# Reading a nanobody interface, mutation by mutation

Our starting design was a nanobody of 119 residues, which sat with its CDR3 across a helix and the neighbouring strands of a VOC domain-containing protein from [Clostridium] aminophilum. The structures here were modelled, so please take every effect on binding as a prediction drawn from them, not a measurement.

The target, possibly one domain of a larger protein: MKIIAFYPQIISKDAYSAIKLFEALGFQQFQDKNGSEAFAFYAIRMKDSNGFYVDVVEAERIPGNRDCTAIRMNTDDFDEAYQYLIGKGFLETRDFILNTPPCGKYAFLVSPSGFLIDLCQV

The starting nanobody: QVQLVESGGGLVQAGGTLKLSCAASGSIFSNSKVAWYRQAPGKQRELVASITVSGGTDYADSVKGRFTISKDNAENTLYLRMNSLKPEDTAVYYCKASLFTSGRAYFYWGQGTQVTVSS

Predicted starting complex, target first:
């Protein structure tokens, strides 16, 4: 397996405000011209002039009912990455309800110490 | 190019009822999160009510039990029924649609409709 993308993610019920904040910080919405990304319908990737990325996911339900952060982790082999992380003690959560349902393989995984990965097949 | 146009605002006495409408120039509401916001003079714009793509609704605490958001996807129209109006509901009310497609967010705002609630 390879990690293809790795950057911060904001999960919010108010993606508009988050996107406007990052725009004010010099980020712009960025679409991959390959057009084959499985997460393209549920995440808004943003890029600044230095090449830094953040993405924003709009959810209708978030655990704890407030914005949270995750690690965006895209892989070329979801099943291998998923089994690896489960083997390290990660637990899948289905507590998020996304405003736009994902296409393809993805999972929200919580580490044993509590940080969140959004794992997606590309 | 999508346009949102609000209507149904006006002057009403406290305790009264109004129904706001927001018409879209295209068929976007079935695939969008839709919402009503309001902005009173000297205040920040605040969320009043929303409907997610899946149909879930959410309301600001200040309007729960008095306001009802609904939509008609076939008519491309969003509604806000406002009952038991209070002077503090006086604001410009805005319609918003958030459309997420192909990794891009599009945000559409109406120009607003004035609601004035007199005592």
């Amino acid at each position: 397996m390879k990690i293809i993308a790795f950057y911060p993610q904001i999960i919010s019920k108010d993606a508009y405000s988050a996107i406007k904040l990052f725009e004010a910080l010099g980020f712009q919405q960025f679409q991959d011209k390959n057009g084959s990304e499985a997460f393209a319908f549920y995440a808004i990737r943003m890029k600044d002039s230095n090449g830094f990325y953040v993405d924003v996911v709009e959810a209708e339900r978030i655990p704890g009912n407030r914005d949270c952060t995750a690690i965006r982790m895209n892989t070329d082999d979801f099943d291998e990455a998923y089994q690896y992380l489960i083997g390290k003690g990660f637990l899948e959560t289905r507590d998020f309800i996304l405003n736009t349902p994902p296409c393809g393989k993805y999972a929200f995984l919580v580490s044993p110490s509590g940080f969140l990965i959004d794992l997606c097949q590309v | 190019q999508v346009q949102l146009v609000e209507s149904g605002g006006g002057l009403v006495q406290a305790g009264g009822t109004l129904k706001l409408s927001c018409a879209a120039s295209g068929s976007i509401f079935s695939n969008s999160k839709v919402a009503w916001y309001r902005q009173a003079p000297g205040k920040q714009r605040e969320l009043v009510a929303s409907i997610t793509v899946s149909g879930g609704t959410d309301y600001a605490d200040s309007v729960k039990g008095r306001f009802t958001i609904s939509k008609d996807n076939a008519e491309n129209t969003l509604y806000l029924r406002m009952n038991s109006l209070k002077p503090e509901d006086t604001a410009v009310y805005y319609c918003k649609a958030s459309l997420f497609t192909s990794g891009r967010a599009y945000f559409y705002w109406g120009q607003g409709t004035q609601v004035t609630v007199s005592s």

We'll number each chain sequentially, without an antibody scheme. In CDR3, the binder's F100 lay against target A15, I44 and E58, and its F107 against target Y16 and I19. Binder K96 and the framework's W109 also met Y16. The backbones of binder S102, G103 and A105 hydrogen-bonded to target Q31, A40 and Q29, respectively, and binder R104 reached Q29 too.

From CDR1 and CDR2, binder K33 hydrogen-bonded to the backbone of target K13, binder D58 formed a salt bridge with that lysine, and binder T52 and S54 met target E60.

Each trial changed the best design so far, which we'll call the incumbent.

## 1. F107L

We began in CDR3 with F107L, which underperformed the starting design in silico. The phenylalanine had rested against Y16 and I19 on the target's helix, and with leucine there, the complex could not be modelled with confidence. Leucine is hydrophobic too, so I would infer that the reach or flat face of the ring mattered. F107 stayed.

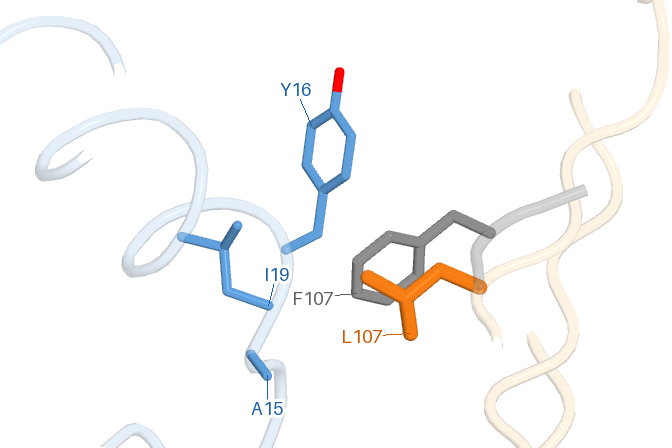
F107L beside target A15, Y16 and I19, with the old side chain in gray, the new one in orange and target residues in blue. Only one of the repeated predictions is pictured each time, with dashes for its possible hydrogen bonds; a bond that most other predictions lack is treated as absent in the text.

## 2. R104N

The CDR3 mutation R104N was predicted to bind more weakly than the incumbent. Arginine had lain along target Q29 and hydrogen-bonded to its backbone. Asparagine is much shorter and offers little nonpolar surface, so it may have been unable to cover this patch. The variant had no reliable placement in which to check that idea, and it was dropped.

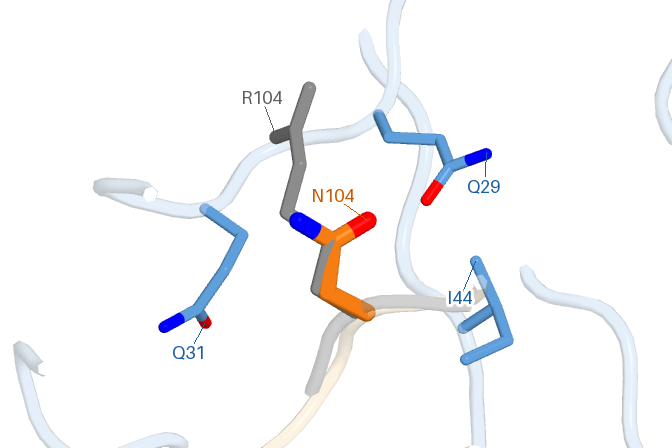
R104N with target Q29, Q31 and I44.

## 3. F100K

With F100K, also in CDR3, the nanobody underperformed in silico. Think of what the ring had touched: target A15, I44 and E58. You might expect a lysine to pair with that glutamate, but no dependable binding arrangement emerged. Plausibly, a flexible, charged chain was a poor substitute for a ring over alanine and isoleucine. The incumbent stood.

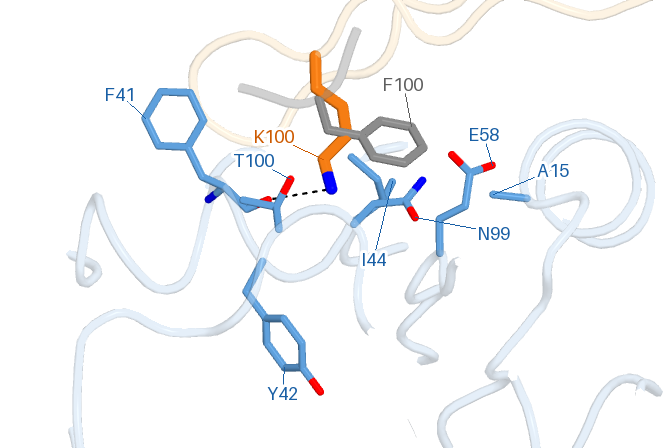
F100K among target A15, F41, Y42, I44, E58, N99 and T100.

## 4. S98P

S98P put a proline into CDR3, and the prediction was weaker binding. The serine had made no lasting contact with the target, and the variant's position was uncertain, so the contacts don't explain this result. Proline restricts the backbone and removes its amide hydrogen, which might have disturbed the shape of the loop. Serine was retained.

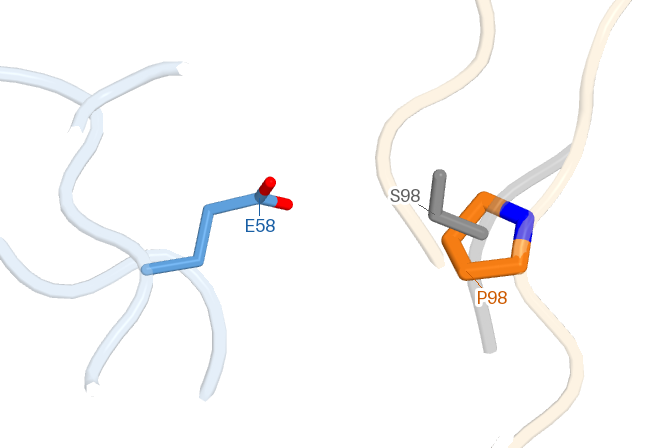
S98P near target E58, with the variant laid onto the earlier design's pose.

## 5. G103I

Next came G103I in CDR3, which underperformed the incumbent in silico. Glycine had formed a main-chain hydrogen bond with the backbone of target A40, whereas the isoleucine variant could not be placed reliably. Such a close approach may have required glycine's small size or its unusual backbone freedom. The mutation was set aside.

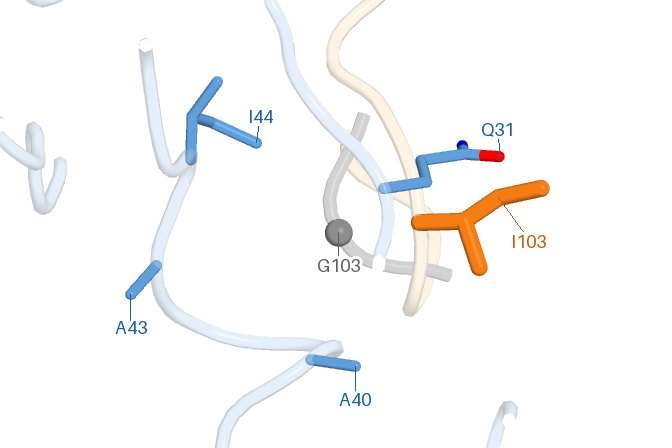
G103I overlaid on the earlier design's pose, with target Q31, A40, A43 and I44.

## 6. F100R

Arginine took its turn in CDR3 with F100R, and this variant was predicted to bind more weakly. Once the ring over target A15, I44 and E58 was gone, the model again gave no trustworthy complex. Both lysine and arginine had now fallen short, suggesting that a positive charge near E58 could not repay the loss of aromatic packing. The starting design remained the incumbent.

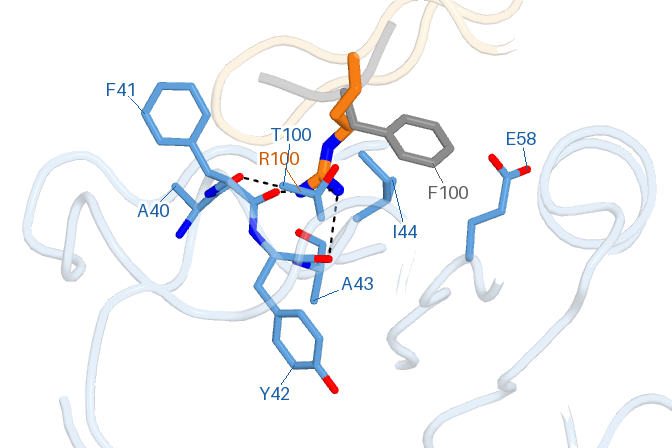
F100R among target A40, F41, Y42, A43, I44, E58 and T100.

## 7. S54A

Over in CDR2, S54A performed about the same as the incumbent in silico. Serine had hydrogen-bonded to target E60, while alanine made no persistent contact. Why so little difference? Perhaps water served the glutamate about as well as the serine did. A hydrogen bond that you can see in a model need not contribute much. S54A was not carried forward.

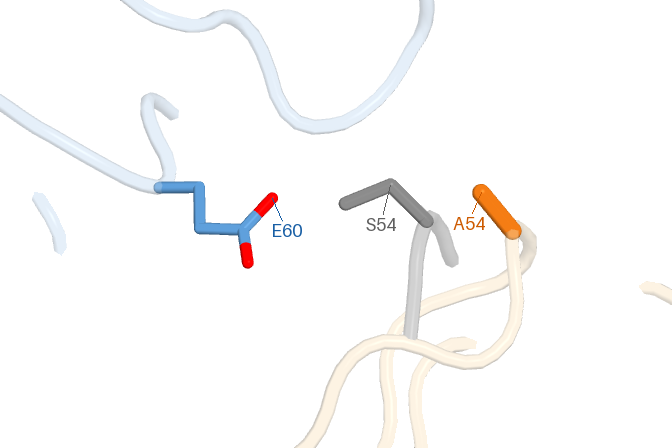
S54A next to target E60.

## 8. T52F

T52F, nearby in CDR2, outperformed the incumbent in silico by a wide margin. Threonine had touched target E60, and phenylalanine kept that contact while extending to target N99. The larger side chain apparently bridged these loop residues.

Notice that contacts also appeared elsewhere. Binder K33 settled against target E58, and the binder's framework engaged target D14, through a hydrogen bond from Y37 and packing from L47. The ring may therefore have helped seat the whole nanobody. The T52F design became the incumbent.

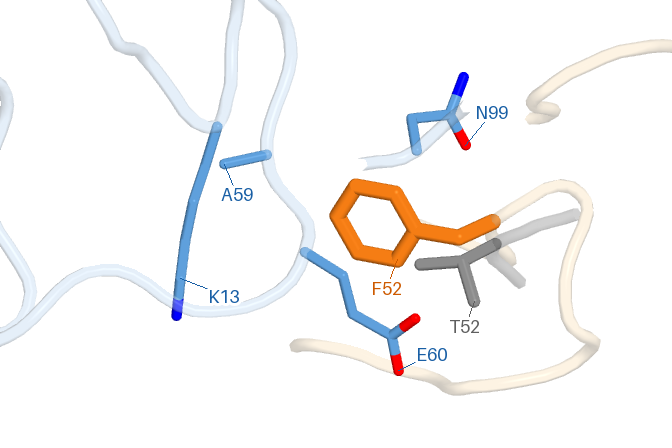
T52F with target K13, A59, E60 and N99.

## 9. G103K

On that background, the CDR3 mutation G103K was predicted to bind more weakly. Glycine's backbone hydrogen bond to target A40 disappeared, and lysine only grazed target Q31. Since a branched hydrophobic residue and a flexible charged one had both done worse, the likelier problem was having a sizeable side chain here at all. We kept glycine.

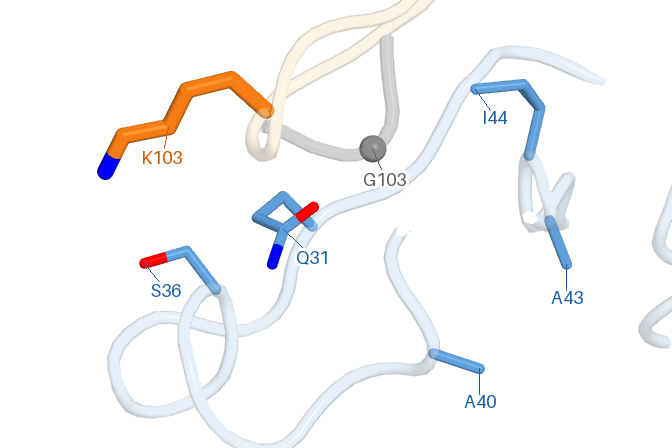
G103K with target Q31, S36, A40, A43 and I44.

## 10. R104L

One residue along, R104L outperformed the incumbent in silico. In that incumbent, arginine leaned on target Q29 but no longer showed its original hydrogen bond. Leucine lay against target Q31 instead, and the design improved even though binder L47 lost touch with target D14.

Compare this with asparagine, tried on the earlier background. Both mutations removed the charge, so charge alone can't explain their opposite outcomes. My reading is that this position benefited from nonpolar surface to lay against a glutamine. R104L joined T52F in the incumbent.

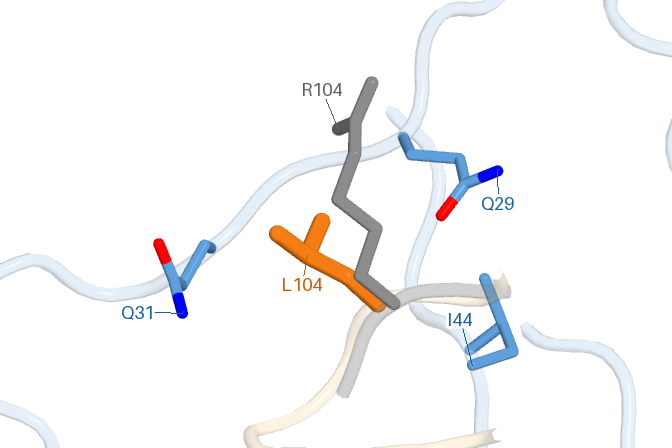
R104L beside target Q29, Q31 and I44.

## 11. A105K

For A105K in CDR3, the prediction was far weaker binding. Alanine had tucked against I44 on a target strand while its backbone hydrogen-bonded to target Q29. With lysine, the nanobody found no convincing seat. A long, charged chain probably could not fit where a methyl group had sat, and the mutation was discarded.

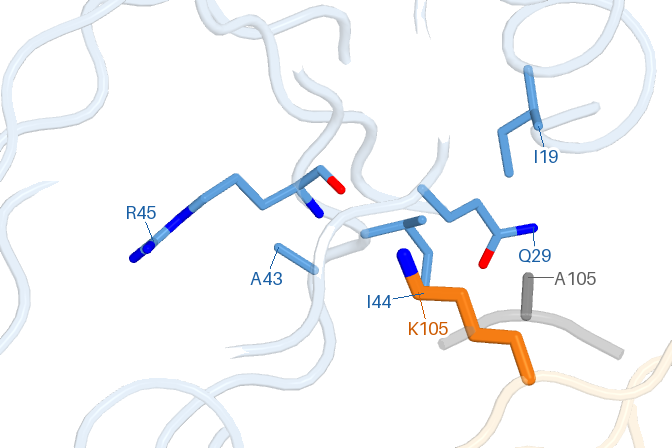
A105K superimposed on the earlier design's pose, with target I19, Q29, A43, I44 and R45.

## 12. A105Q

At the same position, A105Q heavily underperformed the incumbent in silico. Alanine's close fit with target I44 and Q29 again gave way to an uncertain complex. Glutamine is neutral, so positive charge could not be the shared cause. Excess size, perhaps along with polarity beside the isoleucine, would fit both results. Alanine stayed.

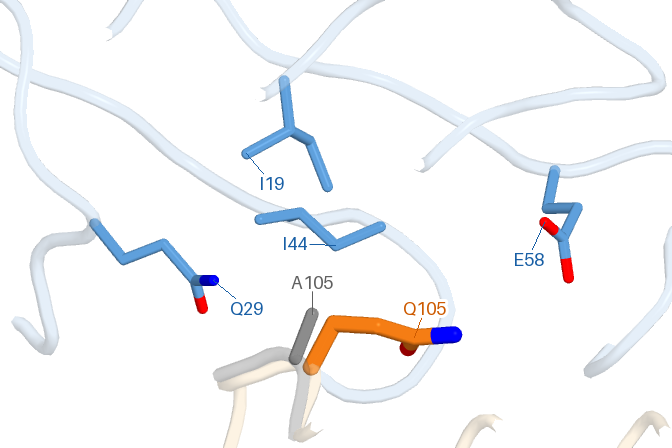
A105Q with target I19, Q29, I44 and E58.

## 13. K96L

At the base of CDR3, K96L was predicted to bind much more tightly than the incumbent. Both side chains rested on target Y16, so the partner stayed the same while the chemistry changed. Leucine presumably offered the ring a hydrophobic neighbour without bringing a charged amine into the interface.

Elsewhere, binder K33 gained packing against target N99, as did binder Y37 against target D14, and binder L47 returned to D14. K96L was carried forward with T52F and R104L.

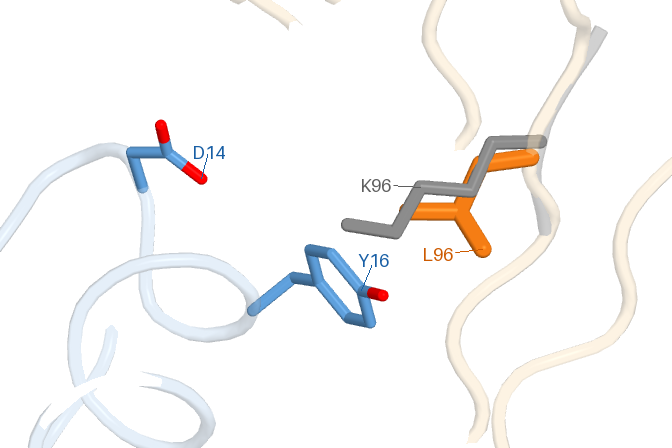
K96L beside target D14 and Y16.

## 14. F52T

F52T restored the original CDR2 residue, and it underperformed in silico by a large margin. By now the phenylalanine spanned target A59, E60 and N99, whereas threonine reached only E60. The neighbouring binder residue V53 also lost its packing and its backbone hydrogen bond with target N99.

The reversal showed that the leucines had not made the ring dispensable, possibly because it held this stretch of CDR2 against the target. The incumbent kept F52.

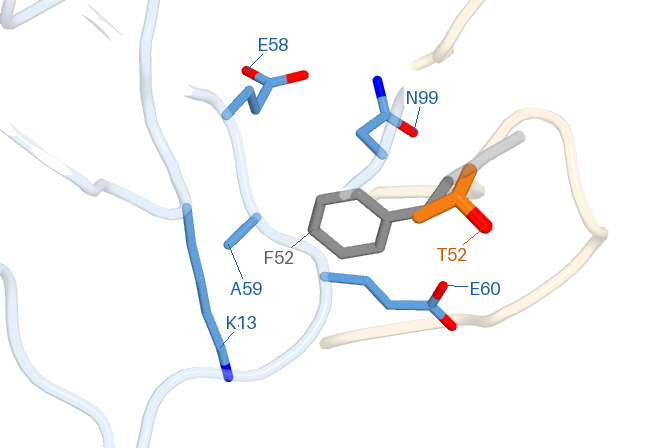
F52T with target K13, E58, A59, E60 and N99.

## 15. F100Y

Back in CDR3, F100Y was predicted to bind about as tightly as the incumbent. Tyrosine preserved the ring's contacts with target I44 and E58 and added a hydrogen bond to E58. That bond may only have repaid the cost of taking water away from the polar groups. Alongside the lysine and arginine trials, this pointed to the ring as the useful feature. Phenylalanine remained.

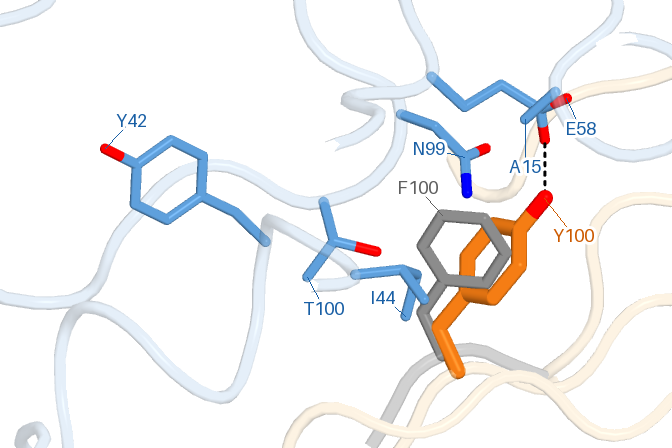
F100Y among target A15, Y42, I44, E58, N99 and T100.

## What this target wants from a binder

The best design carried T52F, K96L and R104L. Its interface was modelled with confidence, and it was predicted to bind far more tightly than the starting nanobody.

Its sequence: QVQLVESGGGLVQAGGTLKLSCAASGSIFSNSKVAWYRQAPGKQRELVASIFVSGGTDYADSVKGRFTISKDNAENTLYLRMNSLKPEDTAVYYCLASLFTSGLAYFYWGQGTQVTVSS

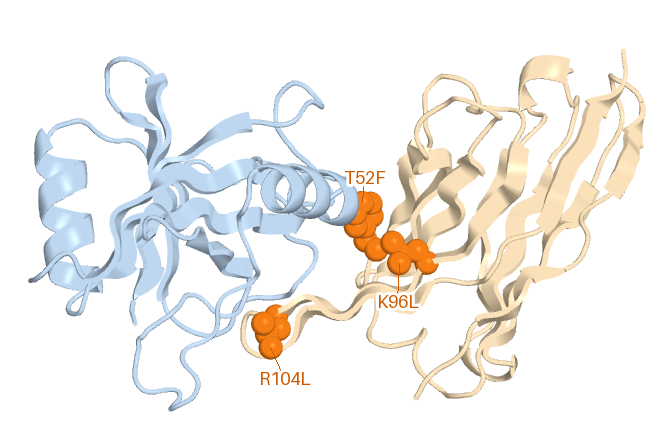
The whole final complex, with the target in pale blue, the binder in pale orange and the side chains changed by T52F, K96L and R104L as orange spheres.

So what should you take home? The predictions favored hydrophobic side chains matched to the available space. The largest gains came from an aromatic ring at binder position 52, across target A59, E60 and N99, and from leucine at 96, against target Y16. Leucine at 104, beside target Q31, helped as well. They also favored keeping phenylalanine at 107 on the target's helix, and phenylalanine or tyrosine at 100 over target I44 and E58.

Around those positions, binder K33 and D58 formed salt bridges with target E58 and K13, respectively, while framework residues Y37, L47 and W109 covered the target's D14 and Y16 patch. None of these was mutated, so their individual worth went untested.

As for what to avoid, the predictions argued against enlarging binder G103 and especially A105, and against proline at 98, positive charge at 100 and asparagine at 104. They also gave little reason to chase an isolated hydrogen bond, since removing one at 54 or adding one at 100 left predicted binding about where it was.